Biochemist: The target is a nicotinamide-nucleotide amidohydrolase family protein from Bacteroidota.

Target sequence: MIDQKKLNQSAELMTSKKLTIAVAESCTSGLIQNVFSQAEDAMAFFQGGITAYNAGQKAKQLNINPIHAENCNSVSKEIAEKMALEVSKRFNSELGLAITGYAQPVPEQGIEDCFAFVSLIRSSEIMFSKRIKGDPKKKLVENQYIFIEKILDEIIKVLK

Starting minibinder sequence: GMTPDELMDMLLKELSPKAREVLLSFVAQYAENNDSPAQAFIRVVNQVSEEGLREYLRSKGVSEKDVKIILIMYRVFQQLYGKNAKRYPN

In silico complex, binder last:
């Protein structure tokens, strides 16, 4: 399911640079945290994370202003950046990684595609912040792994 | 993280003076044992439907902009402190 070589490469880049990471998740439901725990020597770089599965929990756990987040549908580049910053502060990690988006369509909200905003922050500096695509024809868990593989690619790109 | 009082303060800062006064007067009717406005609002979300609150606010002349802001925070309080609220992922 996850490319173990990419995972271990990402982990080695973080450990070799003495960077720890914390994760704020929504649509991946803790799966990024689970994947990081499978890396060789995960305790050297992985500090933990939070799943904030609705606007209220994003507000309570990650200081996301829910009035402003609702105007952006709680799924935006800016929200992912704020989540990444706040989780790094909460866990006192060098890196904060966040994802907010849709791993499956939500037709009742007019969302017919699968996509997410992902952000990696280091000491208030954006290392990457982008929209990534899934496949609405695939199952939820398949899209979650698609998102994580793309996140690992971006981590490797910015830390190598 | 944010406390109920911090969330309520955030809501009140976004509202017009009229909407703030109407909302505070309404939640005070549900307050118990020297509740803060946030604690009273928790009682409102557990006893008053979203549509009921909307209709009340409109009847008092609260603008649609302010009604929307209040209902956003109603849903947040419902997600965090509601006993029977439905919750949807974002």
């Amino acid at each position: 399911m996850i490319d173990q070589k990419k995972l271990n490469q990402s982990a080695e880049l973080m450990t070799s640079k003495k960077l720890t990471i914390a994760v704020a998740e929504s649509c991946t439901s803790g799966l990024i945290q689970n994947v990081f725990s499978q890396a060789e020597d995960a305790m050297a770089f992985f500090q933990g994370g939070i799943t904030a599965y609705n606007a209220g929990q994003k507000a309570k756990q990650l200081n996301i202003n829910p009035i402003h987040a609702e105007n952006c549908n709680s799924v935006s580049k800016e929200i992912a950046e704020k989540m990444a910053l706040e989780v790094s502060k909460r866990f006192n990690s060098e890196l904060g990684l966040a994802i907010t988006g849709y791993a499956q369509p939500v037709p009742e909200q007019g969302i017919e595609d699968c996509f997410a905003f992902v952000s990696l922050i280091r000491s208030s500096e954006i290392m990457f912040s982008k929209r990534i695509k899934g496949d609405p024809k695939k199952k939820l868990v398949e899209n979650q792994y698609i998102f994580i593989e793309k996140i690992l690619d971006e981590i490797i790109k910015v830390l190598k | 993280g944010m406390t109920p009082d911090e969330l309520m303060d955030m809501l009140l800062k976004e509202l017009s003076p009229k909407a703030r006064e109407v909302l505070l007067s309404f939640v005070a009717q549900y307050a118990e044992n020297n509740d803060s406005p946030a604690q009273a609002f928790i009682r409102v979300v557990n006893q008053v439907s979203e549509e009921g609150l909307r209709e009340y606010l409109r009847s008092k002349g609260v603008s649609e902009k302010d009604v929307k802001i209040i209902l956003i925070m109603y849903r947040v309080f419902q997600q965090l402190y509601g006993k029977n609220a439905k919750r949807y992922p974002n």

Structural biologist: All structures and binding effects here are computed, not measured.

Biochemist: Does the binder bind better with L7F and Q79Y?

Structural biologist: No, it is predicted to bind far worse. Phe7, in helix 1, rests against target Ala59 and Lys60, whereas leucine only grazes the surface. In helix 5, Tyr79 still meets target Asn54 but loses glutamine's hydrogen bond to the Gly56 backbone. That loss may matter, though either replacement could be responsible.

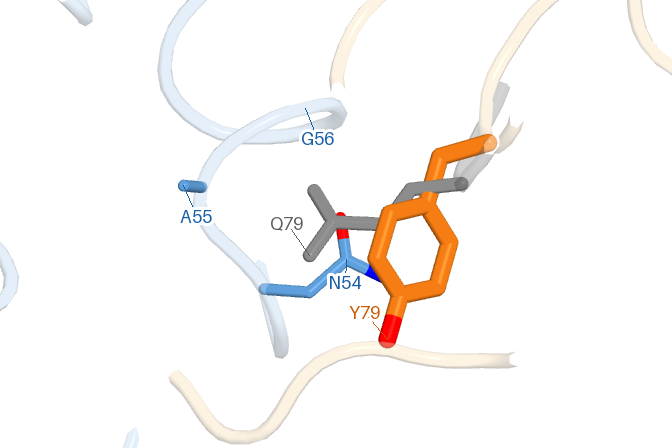
Q79Y beside target Asn54 and Gly56, with the old side chain gray, the new one orange and target residues blue. Dashes in these pictures mark polar contacts in a single prediction; the text goes by what most predictions agree on, which may be fewer bonds.

Biochemist: What consequence do M10F and I72K have?

Structural biologist: Predicted binding becomes weaker. Phe10 extends methionine's contact with target Asn65 to Pro66 and Ile67. Lys72 hydrogen-bonds to target Asn71 but leaves Ile67, possibly a poor exchange for isoleucine's hydrophobic packing.

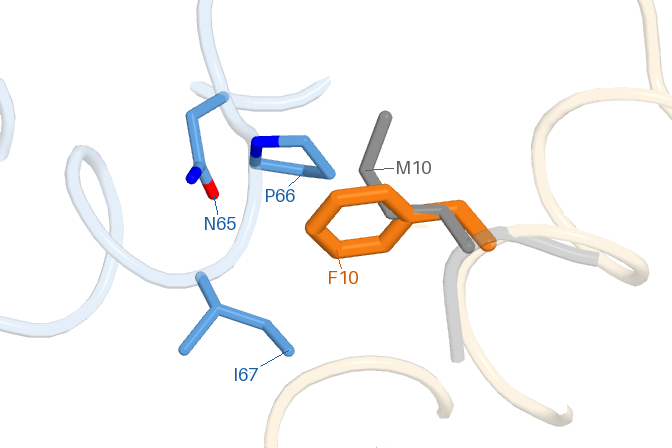
M10F beside target Asn65, Pro66 and Ile67.

Biochemist: What would you expect from I72F alone?

Structural biologist: Probably weaker binding. The ring keeps target Glu70 but trades Ile67 for Pro66, and binder Glu14 loses its hydrogen bond to target His68. The extra bulk may unsettle neighboring contacts.

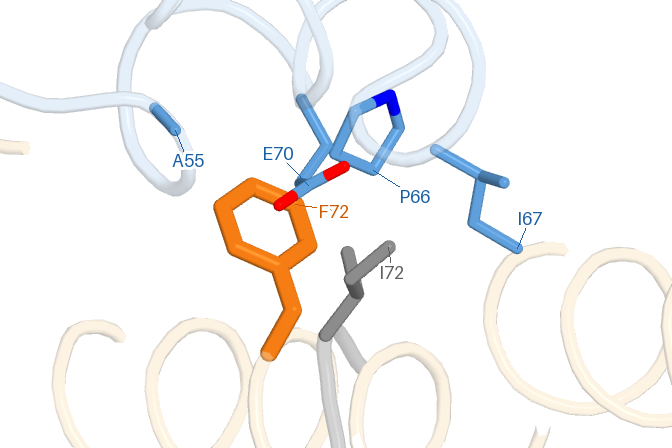
I72F beside target Pro66, Ile67 and Glu70.

Biochemist: Does the Q79I, L80Y, N90Y variant retain, exceed or fall short of the incumbent's binding?

Structural biologist: It is predicted to fall far short. In the incumbent, Gln79 bonds to the target backbone, Leu80 lies against target Gly56, Gln57 and Lys60, and terminal Asn90 skims target Tyr53. The variant cannot be placed reliably, so its contacts offer no explanation.

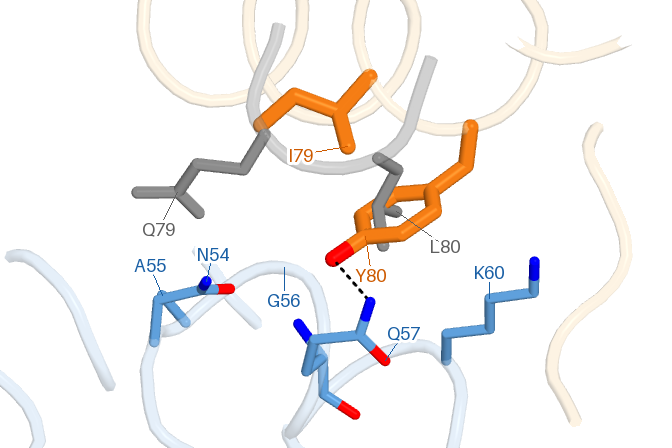
L80Y and Q79I near target Asn54, Gly56, Gln57 and Lys60.

Biochemist: How does M73V alter the interaction?

Structural biologist: Its modelled strength is essentially unaltered. Methionine reaches target Pro66 and Ile67 from helix 5, while the shorter valine reaches only Ile67, suggesting some tolerance here.

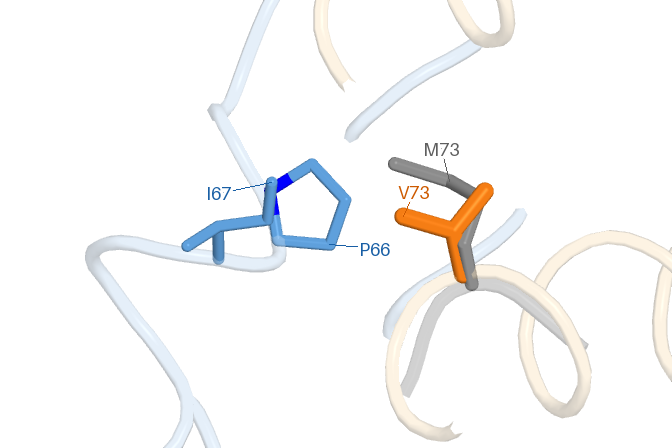
M73V beside target Pro66 and Ile67.

Biochemist: Could G1R weaken the interaction?

Structural biologist: Unlikely; it is expected to stay similar. The terminal glycine hardly engages the target. Arginine lies against target Lys60 and Gln61, but nearby positive charges on Lys60 and Arg90 may offset that gain.

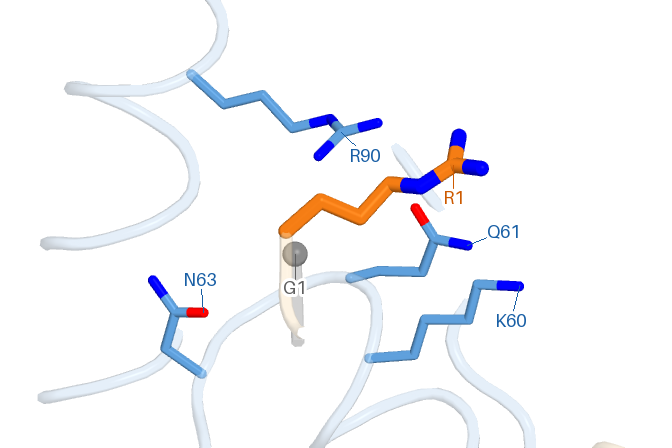
G1R near target Lys60, Gln61 and Arg90.

Biochemist: Is binding better with M10N, I69V and Q79H?

Structural biologist: No, the prediction is worse. Val69 preserves helix 5's contact with target Ile67, but Asn10 only brushes target Asn65, and His79 lacks the bond to target Gly56. Either loss could contribute.

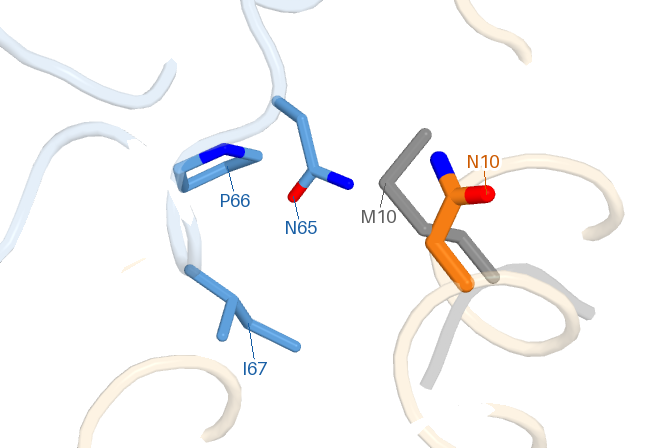
M10N near target Asn65 and Ile67.

Biochemist: What follows from M2L, I69N and L80I?

Structural biologist: Computed binding is about unchanged, so the starting design remains the incumbent. Leu2, in the opening loop, keeps methionine's contacts, including a backbone hydrogen bond with target Lys60 that needs no particular side chain. Asn69 still touches target Ile67, while Ile80 gives up target Gln57.

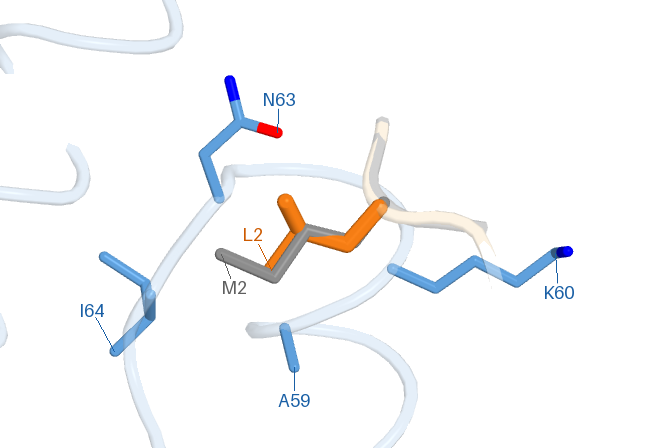
M2L beside target Ala59, Lys60 and Asn63.

Biochemist: What would you expect V76A and L80I to do to binding?

Structural biologist: Probably strengthen it, and this variant becomes the incumbent. Ala76, in helix 5, keeps target Pro66 but releases Gly56; Ile80 keeps target Gly56 and Lys60 but releases Gln57. A smaller residue at 76 might let the helix settle more comfortably, though the contacts alone don't explain the gain.

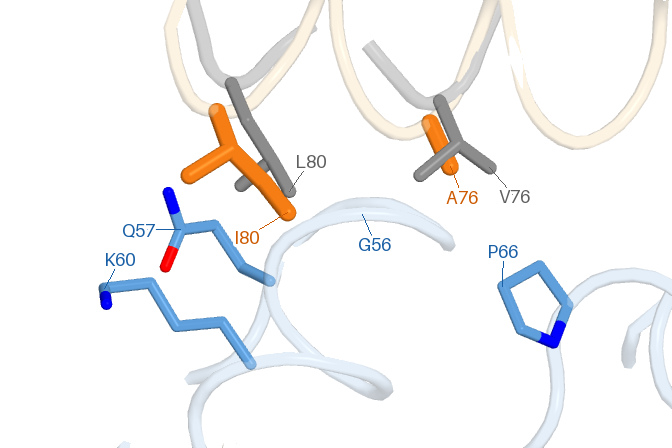
L80I and V76A beside target Gly56, Gln57, Lys60 and Pro66.

Biochemist: How does A76K measure up to that incumbent?

Structural biologist: Its predicted binding falls far short. Alanine sits against target Pro66, whereas lysine yields no trustworthy arrangement of the complex. I suspect there is little room for a long, charged side chain.

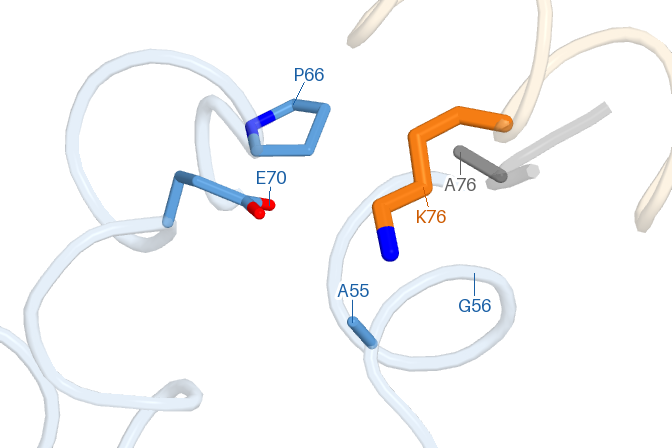
A76K near target Gly56, Pro66 and Glu70.

Biochemist: How does I69N alone alter the interaction?

Structural biologist: The modelled interaction is enhanced, and the replacement is kept. Asparagine retains isoleucine's contact with target Ile67, and its amide adds a hydrogen bond to target Asn71. That may help, but the earlier neutral variant containing I69N suggests that context matters.

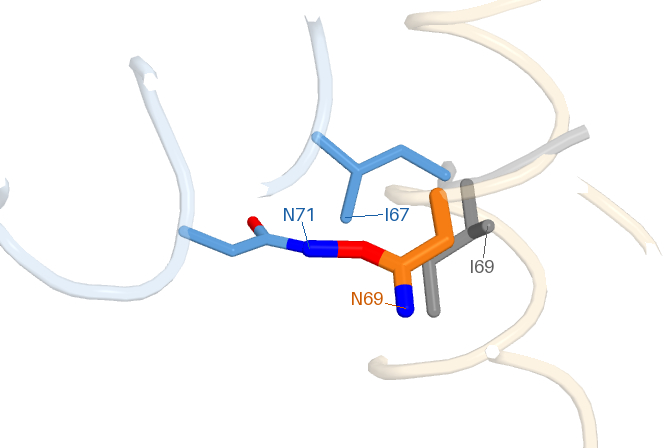
I69N beside target Ile67 and Asn71.

Biochemist: Could I72F, I80W and P89M weaken binding?

Structural biologist: Yes, it is expected to weaken greatly. The incumbent has Ile72 on target Pro66, Ile67 and Glu70, Ile80 on target Gly56 and Lys60, and the tail's Pro89 on target Tyr53. No dependable placement emerges for the variant, so crowding by the two rings is only a guess.

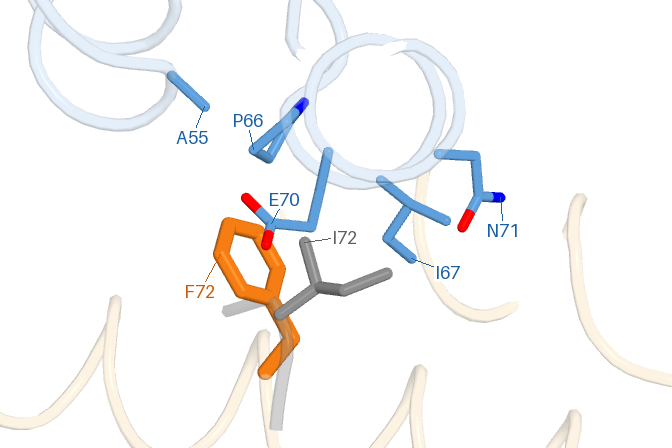
I72F near target Pro66, Ile67, Glu70 and Asn71.

Biochemist: Does the binder do better with Y88Q and P89L?

Structural biologist: No, predicted binding is about the same. Pro89 rests on target Tyr53 and Tyr88 just grazes that area, while neither new residue holds a lasting contact. These tail contacts appear dispensable.

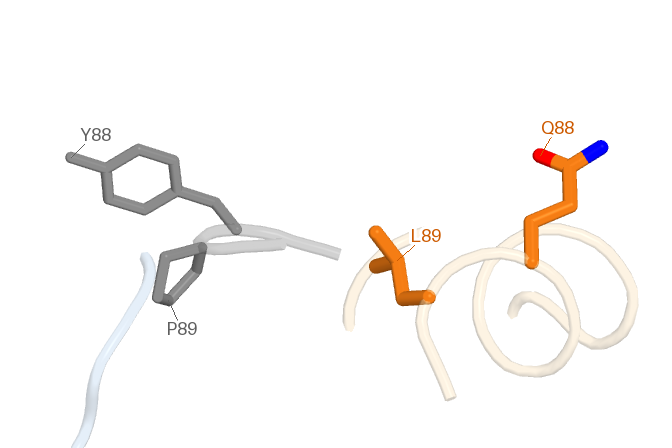
Y88Q and P89L, with the old binder overlaid on the new pose and no target residue near enough to draw.

Biochemist: What effect do M2L, P4D and A85P have?

Structural biologist: Computed binding becomes stronger, and all three carry forward. Leu2 keeps the backbone bonds to target Lys60. Unlike proline, Asp4 in helix 1 forms a salt bridge with that lysine, which binder Leu7 and Tyr81 now also contact. Loop position 85 has no stable target contact either way. No single replacement can take the credit.

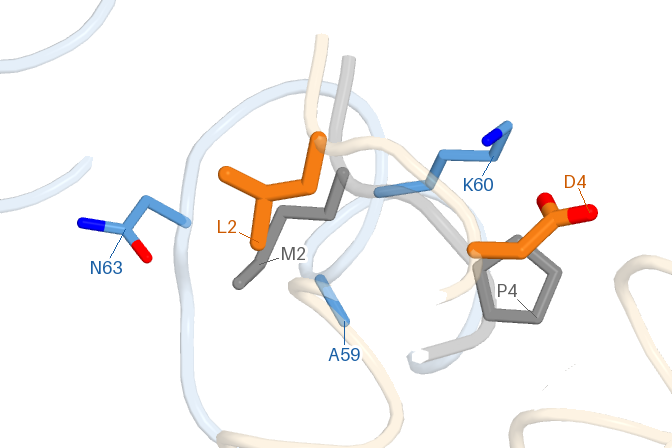
M2L and P4D beside target Ala59, Lys60 and Asn63.

Biochemist: What would you expect from I72F on this incumbent?

Structural biologist: Probably much weaker binding. The ring exchanges target Pro66 for Asn71, and binder Leu7 shifts from target Ala59 and Lys60 to Pro66. Phenylalanine has now fared poorly alone in two backgrounds, suggesting that this site needs isoleucine's shape as well as its hydrophobicity.

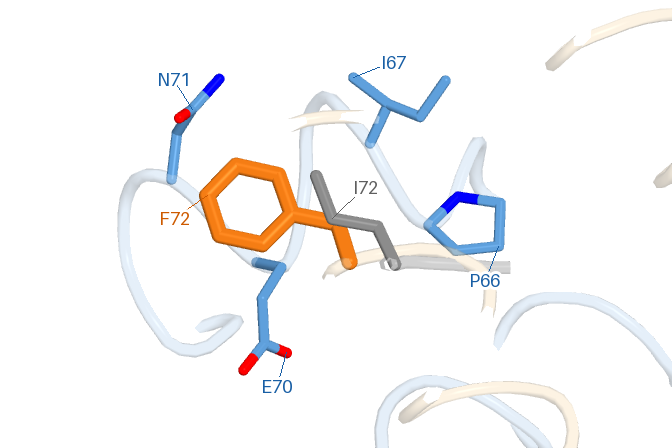
I72F beside target Pro66, Ile67, Glu70 and Asn71.

Biochemist: Does A76P match, exceed or fall short of the incumbent?

Structural biologist: It falls far short in the prediction. Proline touches target Pro66 as alanine does, but contacts elsewhere disappear, including binder Glu14's bond to target His68. Lacking a backbone amide hydrogen, proline may distort helix 5.

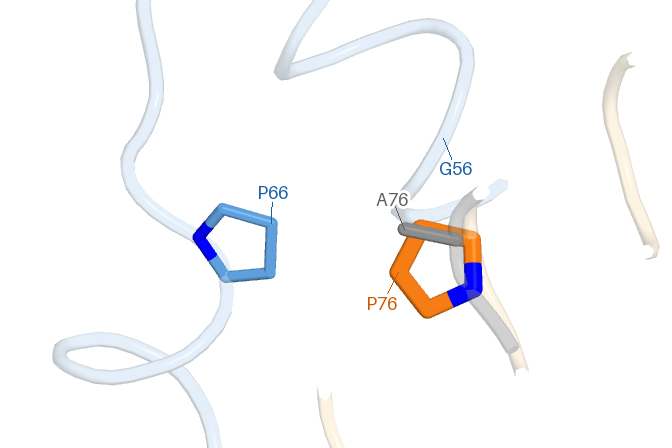
A76P beside target Gly56 and Pro66.

Biochemist: How do M10L and I80L change the interaction?

Structural biologist: It is predicted to diminish. Leu80 regains target Gln57, but Leu10 touches only target Asn65, where methionine also reaches Asn63 and Ile64. Methionine's flexible chain may follow that loop better, although the reversal at 80 could also contribute.

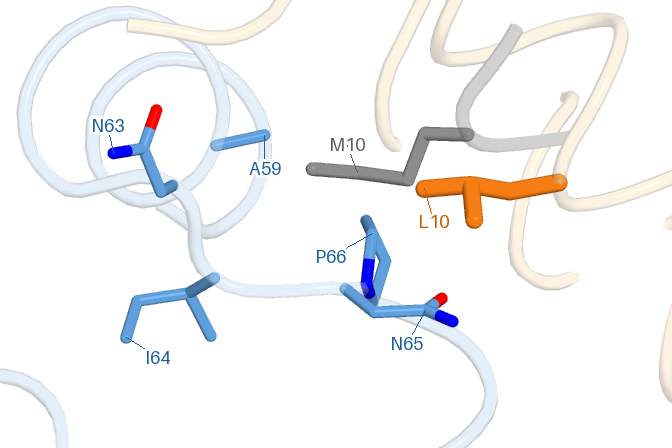
M10L near target Asn63, Ile64 and Asn65.

Biochemist: Could D4P weaken the interaction?

Structural biologist: Unlikely; modelled binding stays similar, and the incumbent stands. Restoring proline removes the salt bridge to target Lys60, along with that lysine's contacts with binder Leu7 and Tyr81. The bridge therefore seems unnecessary for the earlier gain.

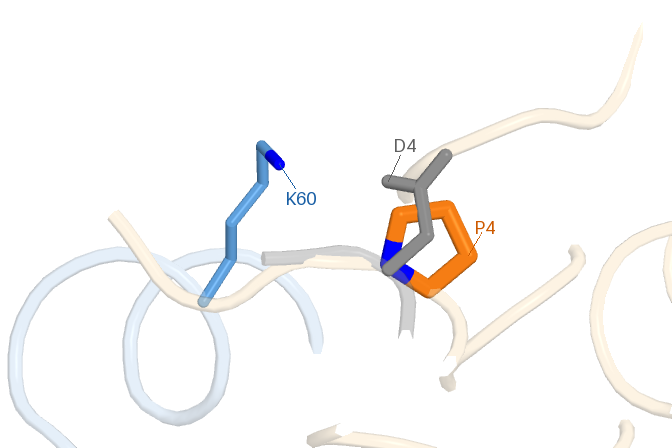
D4P near target Lys60.

Biochemist: Which design is best overall?

Structural biologist: The one carrying M2L, P4D, I69N, V76A, L80I and A85P. It is predicted to bind far better than the start, with a confidently modelled interface.

Final sequence: GLTDDELMDMLLKELSPKAREVLLSFVAQYAENNDSPAQAFIRVVNQVSEEGLREYLRSKGVSEKDVKNILIMYRAFQQIYGKNPKRYPN

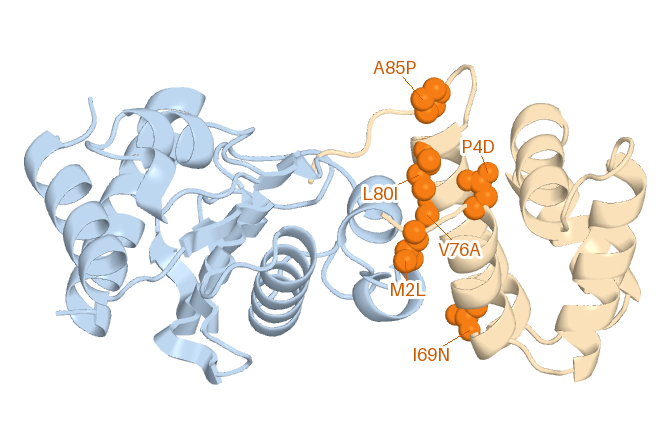
The final complex, with the target pale blue, the binder pale orange and side chains that differ from the start as orange spheres.

Biochemist: What does this target want from a binder?

Structural biologist: The predictions favor compact side chains on helix 5: Ile72 against target Pro66, Ile67 and Glu70, a small Ala76 against target Pro66, and aliphatic Ile80 against target Gly56 and Lys60. Asparagine suits binder position 69, beside target Ile67, although its bond to Asn71 does not persist in the final model. Gln79, bonded to the target's Gly56 backbone, looks worth keeping, though it is never replaced alone.

From the binder's other end, they favor the backbone of residue 2 bonded to target Lys60, flexible Met10 along target Asn63 to Asn65, and polar Glu14 at target His68. Binder positions 1, 4, 73, 88 and 89 appear more forgiving. The predictions argue against phenylalanine at 72, lysine or proline at 76 and, less certainly because other replacements accompany them, aromatic rings at 79 or 80.